# Reading a nanobody interface, one mutant at a time

The target is the fructose-specific EIIABC component of the bacterial phosphotransferase system (PTS), and the sequence here may cover just one domain of it. Its site combines helices, loops and a strand, with hydrophobic side chains lying beside positively charged ones.

Target sequence: MKIVDLLKKDYIVEELVSSGKQEVLEELSQRILKHNRTFEPDAMIRTLMDREKLGSTGIGEGIAIPHGRLDGLEEVIVAFGRSLRGIDFDALDGRPVYLFFLLLAPEHAATEHLKVLARISRMLKDQNFRTRLMEAPSGDEIYRIITEKDGQT

Starting nanobody (VHH): QVQLVESGGGVVQTGDSLMLSCTVSGHPFSKFAMGWFRQTPRKQREFVAAISSSGSRTIYGNSVKGRFTVSRDNAKNMVYLRMNSLKPEDTAVYFCAVSLFPSEDITEPELAAYWGQGTQVTVSS

Computed backbone of the complex, before any changes:
């Protein structure tokens, strides 16, 4: 399953303005909702926050992959956000998060969400990829960088 | 700093049972899911079993379901793999792994944050 099939250019937030965990999840969710009106905003935020309560998805090195399951969803949705200044996301290494991949998966999908998480995690292990995302001058360039990396893996 | 050490491997005969252990140090083990993987020469690591942080949920690869049991003892920072009805096809190096994510099952190698060095299991026909 390729990330380019799940991530739309419209779901890229070039510079996040949020300063905390719930705010950044709301900001990313609103980008999805602006271009996809089929979901309740409160349900989307609740599933993401409930998952964070089980343990932070800020996995270190400036990365977070927040995720949740949502009723009524037919396919996995991926969104992306960048913060050049860093956001306090309660990351496991205690450092700010700069790169966010948000994932929403169908409620009763078997293990498909784990495969998407694994693919995103593998891409993000590449420090050059992370640096290119941080240095990208626009959301269009961010999208191009992600699609190129996804094609190489 | 973080160390995973597998033990309990060896040479056994078809139909035998064997129990592998994995000791985890330098990590908040009880908050993370654990997995077992195996590898034969010139092949990619194959998923064997996963267990949630509490031990309440287990997942098995199709080739081992019904024969293998994964368990954990969070007080001892240990994960176990009991292998029953062993077959020559089970011959491999077995690795334990710690998940990148709290509370996410580790069924794909890319979801591992840390790996052990592995223990050899050889099943004679």
């Amino acid at each position: 399953m390729k990330i380019v099939d799940l991530l739309k250019k419209d779901y890229i937030v070039e510079e996040l303005v949020s300063s905390g965990k719930q705010e950044v999840l709301e900001e990313l969710s609103q980008r999805i909702l602006k271009h996809n009106r089929t979901f309740e905003p409160d349900a989307m935020i609740r599933t993401l926050m409930d998952r964070e309560k089980l343990g932070s998805t800020g996995i270190g090195e400036g990365i977070a992959i927040p995720h949740g399951r949502l009723d009524g969803l037919e396919e996995v949705i991926v969104a992306f956000g960048r913060s050049l200044r860093g956001i306090d996301f309660d990351a496991l290494d205690g450092r700010p998060v700069y790169l966010f991949f948000l994932l929403l998966a169908p409620e009763h999908a078997a293990t498909e969400h784990l495969k998407v998480l694994a693919r995103i995690s593998r891409m993000l292990k590449d420090q050059n990829f992370r640096t290119r995302l941080m240095e990208a001058p626009s959301g269009d360039e961010i999208y191009r960088i992600i699609t190129e990396k996804d094609g190489q893996t | 700093q973080v160390q995973l050490v597998e033990s309990g491997g060896g040479v056994v005969q078809t139909g035998d049972s064997l129990m592998l252990s994995c000791t985890v140090s330098g990590h908040p083990f009880s908050k993370f899911a654990m997995g077992w993987f195996r590898q034969t020469p010139r092949k990619q690591r194959e998923f064997v079993a996963a267990i949630s942080s509490s031990g309440s949920r287990t997942i098995y690869g199709n080739s081992v379901k019904g024969r293998f049991t994964v368990s954990r003892d969070n007080a001892k920072n240990m994960v176990y793999l009991r292998m029953n009805s062993l077959k020559p096809e089970d011959t491999a190096v077995y690795f334990c792994a710690v998940s990148l994510f709290p509370s996410e099952d580790i069924t794909e190698p890319e979801l591992a944050a840390y790996w052990g060095q592995g223990t050899q299991v050889t099943v004679s026909s």

All structures and binding changes here are computed, with nothing measured at the bench. Numbering runs sequentially along each chain and follows no antibody scheme.

The starting binder meets the target through its CDR3 loop. Each mutant is built on the best design so far, called the template, and compared with it.

## CDR3 and the target's helices

Does Glu108Asn hurt the nanobody's binding?

Prediction: Yes, modelled binding weakens. Binder Glu108 rests against target Lys115 and Ala118, whereas Asn108 finds no lasting partner. Binder Glu104 and Glu110 also lose packing, which suggests that the effect spreads along the loop. The template stays.

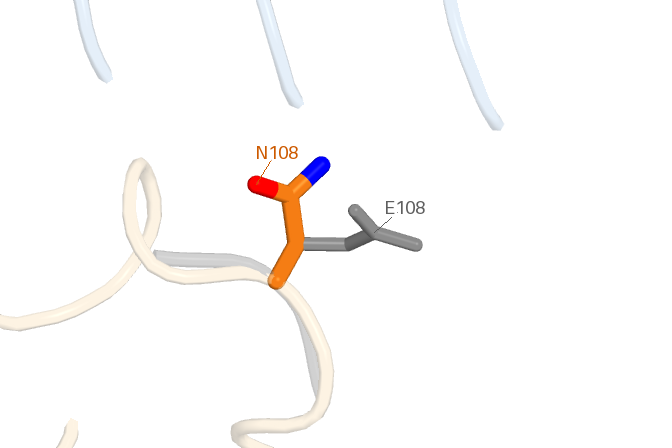
Glu108Asn, with the old binder laid onto the new pose, the old side chain gray and the new orange; target residues, blue in close-ups, are too distant to appear here. The close-ups each come from a single predicted structure, whose polar contacts are dashed; the text counts only contacts that most of the models share.

Consider Phe32Leu, Leu100Phe, Phe101Val and Ala112Arg together. Are they worth making?

Prediction: Probably not; binding is expected to fall sharply. In the template, Phe101 nestles among target Thr57, Ile59, Ile65, His67 and Leu117, while the other three positions make little or no contact. Valine may be too small to fill that space, but the mutant cannot be placed reliably and no substitution can be singled out.

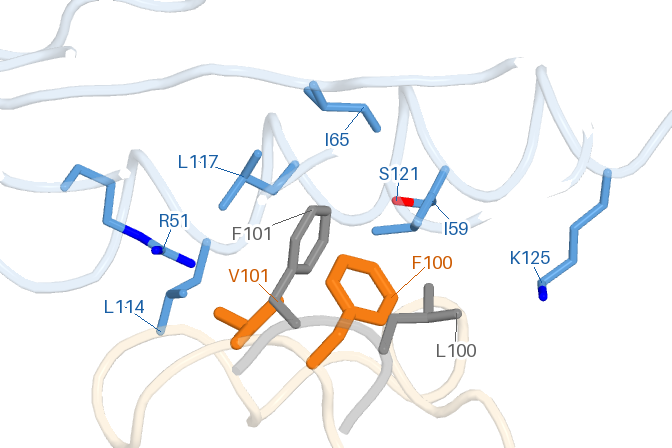
Leu100Phe and Phe101Val laid onto the template's pose, near target Ile59, Ile65, Leu117 and Ser121.

Is the mutant with Pro102Ala, Glu104Asp, Glu108Asn and Leu111Ile a poorer binder than the template?

Prediction: Yes, it is modelled as poorer. In the template, target Arg51 takes a hydrogen bond from the backbone of binder Pro102 and a salt bridge from Glu104, while binder Leu111 lies against target Leu114, Leu117 and Ala118. Even conservative substitutions alter reach and shape, although the uncertain pose leaves the cause open.

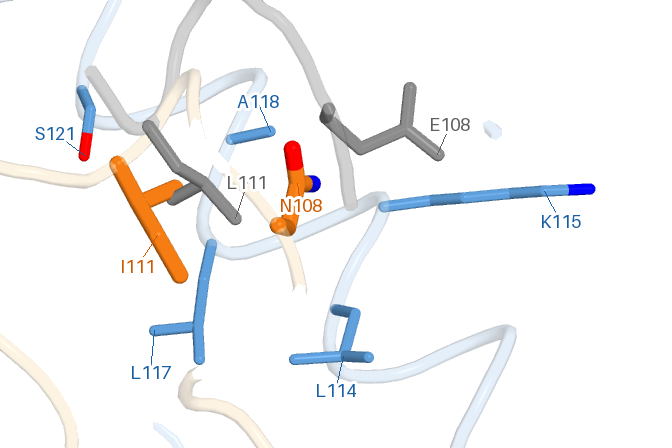
Leu111Ile and Glu108Asn beside target Leu114, Lys115, Leu117 and Ala118.

Should we prioritize Glu110Lys when choosing which binders to make?

Prediction: No, computed binding drops steeply. Binder Glu110 forms a salt bridge with target Arg122. The mutant has no dependable pose, but the likely explanation is that lysine turns this attraction into repulsion between positive charges.

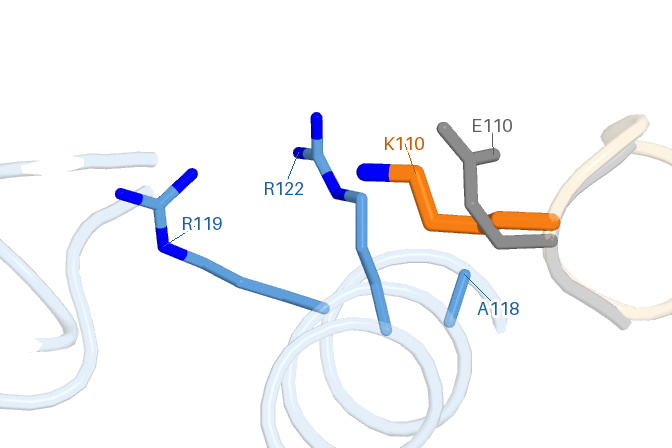
Glu110Lys laid onto the template's pose, with target Ala118, Arg119 and Arg122.

Do Pro102Asp, Ser103Leu, Glu104Tyr and Asp105Val together favour binding or disfavour it?

Prediction: They strongly disfavour it in the model. This stretch of the template holds target Arg51 and His67, and its Ser103 hydrogen-bonds to the backbone of target Leu54. The mutant, whose placement is unresolved, gives up proline's rigidity, serine's hydroxyl and glutamate's charge at once, and any of these could matter.

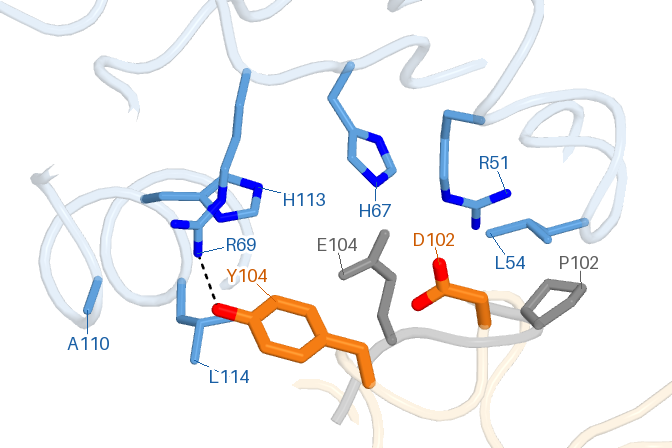
Glu104Tyr and Pro102Asp near target Arg51, Leu54, His67 and Arg69.

## CDR1 and the start of CDR3

Does Leu100Asp hurt binding?

Prediction: Yes, the expected loss is large. Binder Leu100 only grazes target Ile59, Leu92 and Ser121, and the mutant has no trustworthy pose, so contacts alone do not explain the size of the effect. Perhaps a charge is costly so close to hydrophobic surface, where it would have to shed water.

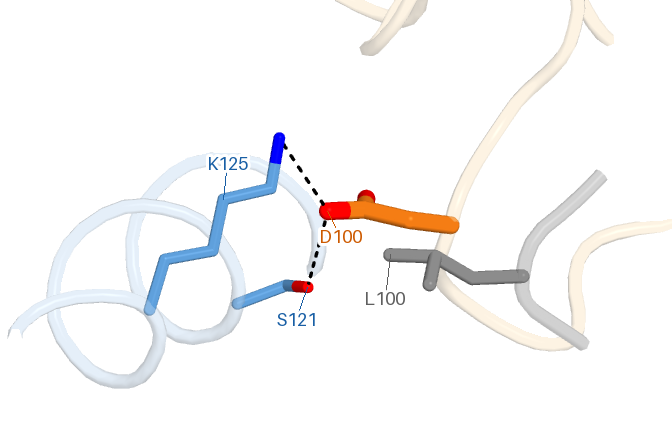
Leu100Asp with target Ser121 and Lys125.

What about Phe32Met, in CDR1: is it worth making?

Prediction: Probably not; binding is predicted to fall. Neither side chain keeps hold of the target, yet binder Pro102 loses its backbone hydrogen bond to target Arg51 and its packing against Gly55. Position 32 may therefore influence how CDR3 sits.

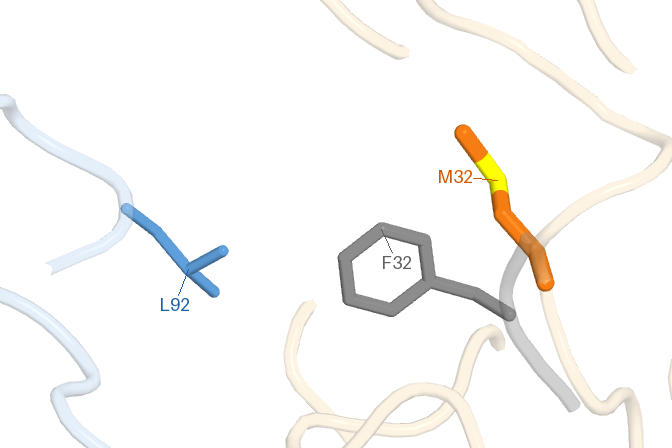
Phe32Met with target Leu92.

Is the mutant with Phe32Leu, Phe101Tyr, Asp105Glu and Glu110Asp a poorer binder than the template?

Prediction: Yes, it is computed to be much poorer. Tyrosine adds a hydroxyl to the ring that sits by target Ile59 and Ile65, and aspartate shortens the acid that reaches target Arg122. Both are plausible costs, but neither is tested alone and the mutant's position is uncertain.

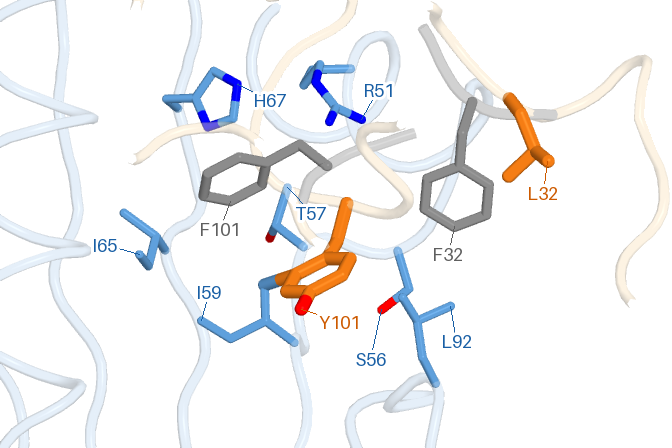
Phe101Tyr and Phe32Leu near target Thr57, Ile59, Ile65, His67 and Leu92.

Should we prioritize the combination of Leu100Met, Pro102Ile, Glu104Pro and Thr107Val?

Prediction: No, modelled binding falls. The pose shifts, letting binder Met100 meet target Ile59 and Ile65 and form a backbone hydrogen bond to Arg51. Binder His27 and Lys31 gain hydrogen bonds to the backbones of target Asp93 and Ser56, respectively.

However, Pro104 lacks glutamate's links to target Arg51 and His67, Ile102 makes only glancing contact, and Val107 has no stable partner. Binder Phe101 also slips off target Thr57 and Ile59, and binder Ser103 loses its packing against target Leu54. The losses seem to outweigh the gains, and the starting design remains the template.

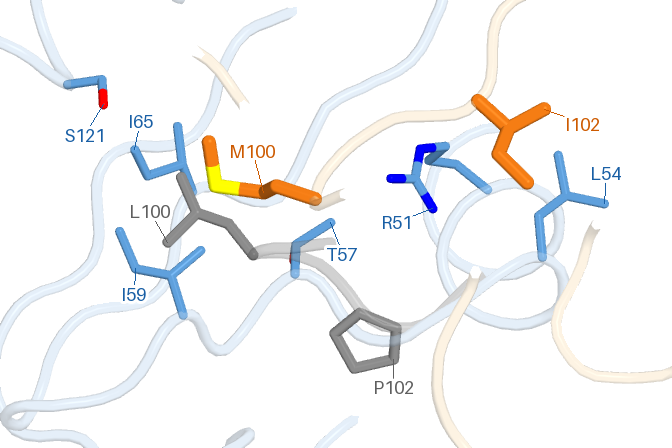
Leu100Met and Pro102Ile, with the old binder laid onto the new pose, near target Arg51, Leu54, Ile59 and Ile65.

## Around target Arg51, Leu114 and Ser121

Do Phe32Arg, Ser103Asn, Asp105Glu and Glu108Asn together favour binding or disfavour it?

Prediction: They favour it, with a large computed gain. Where Phe32 has no regular contact, binder Arg32 hydrogen-bonds to the backbone of target Ile59 and leans on Leu92. Binder Asp105 merely brushes target Leu114, but the longer Glu105 forms a salt bridge with Arg51, hydrogen-bonds to His67 and packs against His67, Leu114 and Leu117.

Glu105 thus takes over the polar bonds of binder Glu104. Binder Pro102 loses its hydrogen bond to target Arg51 but gains contact with Ser56. Asn103 stays against target Leu54 without serine's hydrogen bond, and Asn108 trades target Lys115 and Ala118 for Leu114.

The credit belongs to the set, and context seems to matter: Glu108Asn alone lowers predicted binding, as does the earlier combination containing Asp105Glu. All four substitutions pass into the new template.

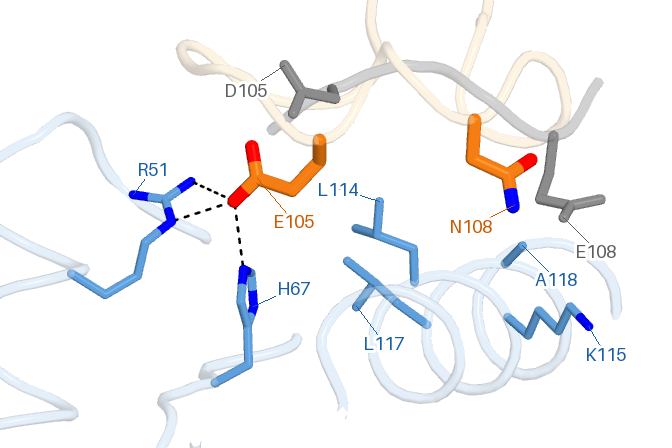
Asp105Glu and Glu108Asn with target Arg51, His67, Leu114, Lys115 and Leu117.

Does Asn108Arg hurt binding?

Prediction: Yes, binding is expected to weaken, so Asn108 stays. Binder Arg108 keeps the contact with target Leu114 and also reaches Lys115. That brings like charges together, which may cost more than the extra packing returns.

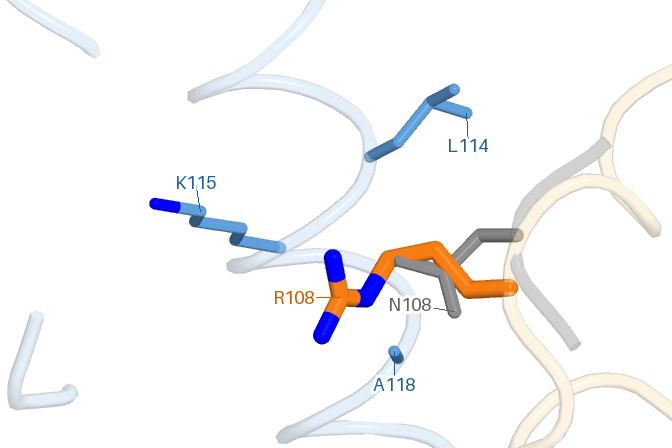
Asn108Arg with target Leu114, Lys115 and Ala118.

Take Leu100Phe on its own. Is it worth making?

Prediction: Probably not; a steep fall in binding is predicted. Where leucine makes only light contact, binder Phe100 presses against target Ser121 and Lys125, while binder Glu105 loses its packing against target His67. The bulky ring may nudge the loop out of its best fit, though these modest changes hardly explain so large a loss.

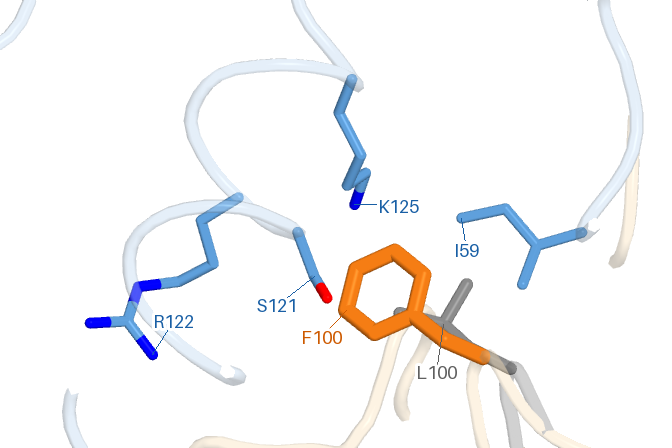
Leu100Phe with target Ile59, Ser121, Arg122 and Lys125.

## Binder Phe101 and its neighbours

Is the mutant with Phe101Ala, Pro102His, Asn103Ile and Glu110Trp a poorer binder than the template?

Prediction: Yes, far poorer in the model. Alanine cannot cover target Ile59, Ile65 and Leu117 as a phenyl ring does, and tryptophan cannot form the salt bridge to target Arg122. The residues facing target Leu54, Gly55 and Ser56 change too. No convincing pose emerges, and the effects cannot be separated.

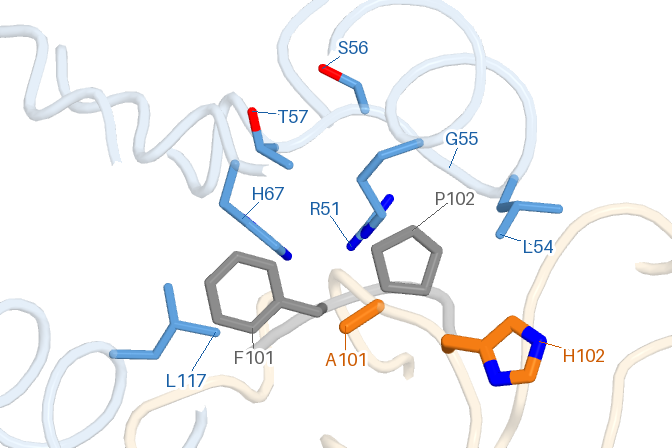
Phe101Ala and Pro102His near target Gly55, Ser56, Thr57, His67 and Leu117.

Should we prioritize Arg32Tyr, Phe101Trp, Glu105Tyr and Asn108Gln as a set?

Prediction: No, expected binding falls a long way. The set removes the arginine that bonds to target Ile59 and the acid that pairs with target Arg51, while enlarging the side chains at binder positions 101 and 108. Lost polar bonds and crowding are reasonable guesses, with no reliable pose to check them against.

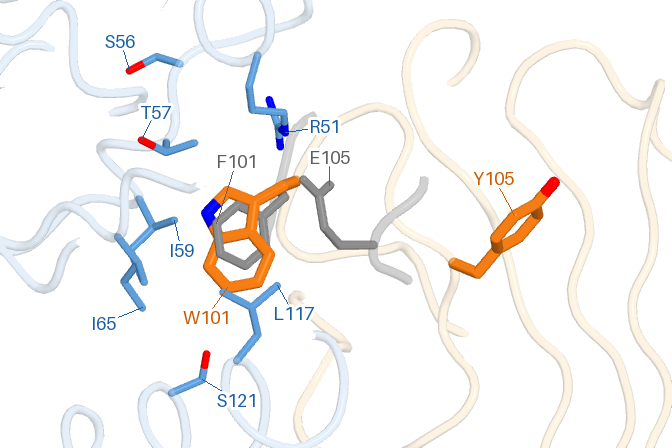
Phe101Trp and Glu105Tyr near target Arg51, Thr57, Ile59, Ile65 and Leu117.

Do Leu100Ser, Phe101Arg, Pro102Glu and Leu111Gln together favour binding or disfavour it?

Prediction: They are computed to disfavour it heavily. Each turns a nonpolar side chain into a polar or charged one, including binder Phe101 and Leu111, which both lie against target Leu117. The mutant's placement is doubtful, but it probably loses much of the benefit of burying hydrophobic surface. The template is unchanged.

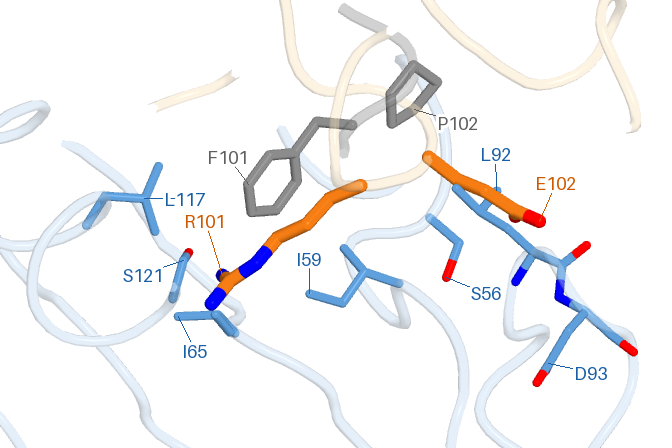
Phe101Arg and Pro102Glu laid onto the template's pose, near target Ser56, Ile59, Ile65, Leu92 and Leu117.

## Around target Leu54 and Leu92

Does Asn103Tyr hurt binding?

Prediction: No, it is expected to help. Binder Asn103 rests only against target Leu54, whereas Tyr103 keeps that contact and adds Arg51. A broad ring can lie along both a leucine and an arginine side chain, which plausibly accounts for the gain. Tyr103 joins the template.

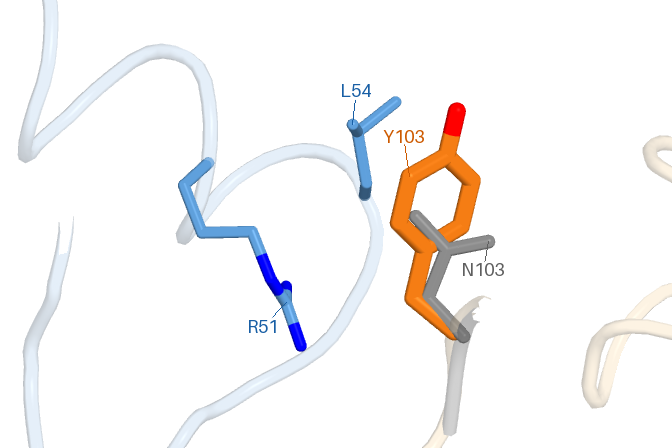
Asn103Tyr with target Arg51 and Leu54.

Consider Lys31Gly, Arg32Gly, Leu100Tyr and Asn108Asp together. Are they worth making?

Prediction: Probably not; modelled binding drops greatly. In the template, Lys31 and Arg32 both touch target Leu92, Arg32 bonds to the backbone of target Ile59, and Leu100 and Asn108 meet target Ile59 and Leu114, respectively. Glycines remove the CDR1 side chains and may loosen that loop, while tyrosine may crowd position 100. With the pose in doubt, these remain inferences, and the template stays.

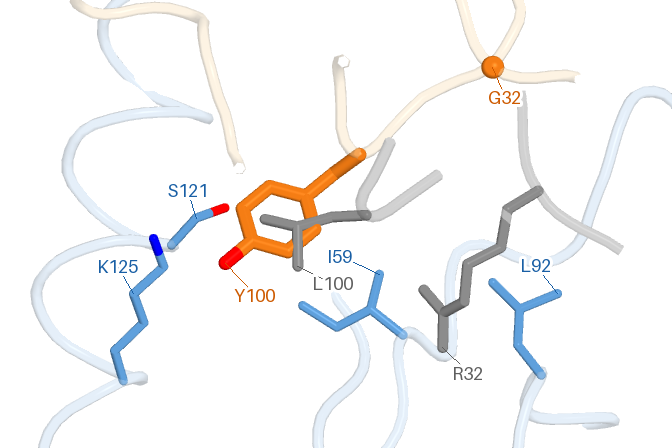
Leu100Tyr and Arg32Gly with target Ile59, Leu92, Ser121 and Lys125.

## The interface as a whole

The best design carries Phe32Arg, Ser103Tyr (by way of asparagine), Asp105Glu and Glu108Asn. It is predicted to bind far better than the starting nanobody, and its interface is modelled with confidence.

Final sequence: QVQLVESGGGVVQTGDSLMLSCTVSGHPFSKRAMGWFRQTPRKQREFVAAISSSGSRTIYGNSVKGRFTVSRDNAKNMVYLRMNSLKPEDTAVYFCAVSLFPYEEITNPELAAYWGQGTQVTVSS

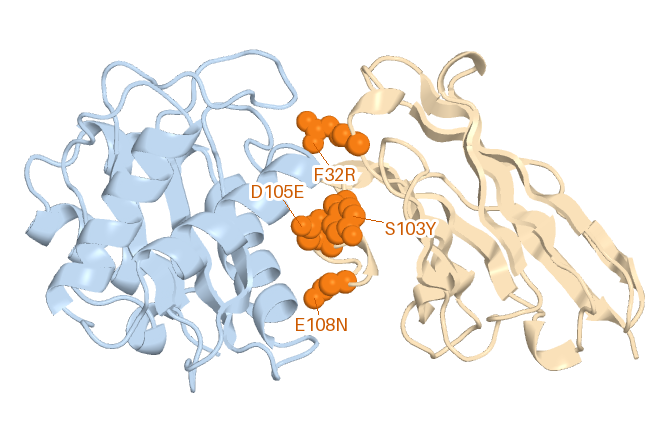
The final complex, with the target pale blue, the binder pale orange and the side chains that differ from the start as orange spheres.

What, then, does this target want from a binder? The predictions favour a hydrophobic centre, with Phe101 against target Ile59, Ile65 and Leu117, Pro102 on the target loop at Gly55, and Leu111 on the target helix at Leu117 and Ala118. Support for these three comes from contacts and combined mutants only. Single substitutions support leucine at 100, an acid at 110 facing target Arg122, and tyrosine at 103 across target Arg51 and Leu54.

As a group, the predictions also favour Arg32 reaching the backbone of target Ile59, Glu105 reaching target Arg51 and His67, and a neutral Asn108 beside target Leu114. They argue against a positive charge at binder position 108 or 110, against aspartate or a bulky ring at 100, and against buying new contacts at the expense of those around Phe101.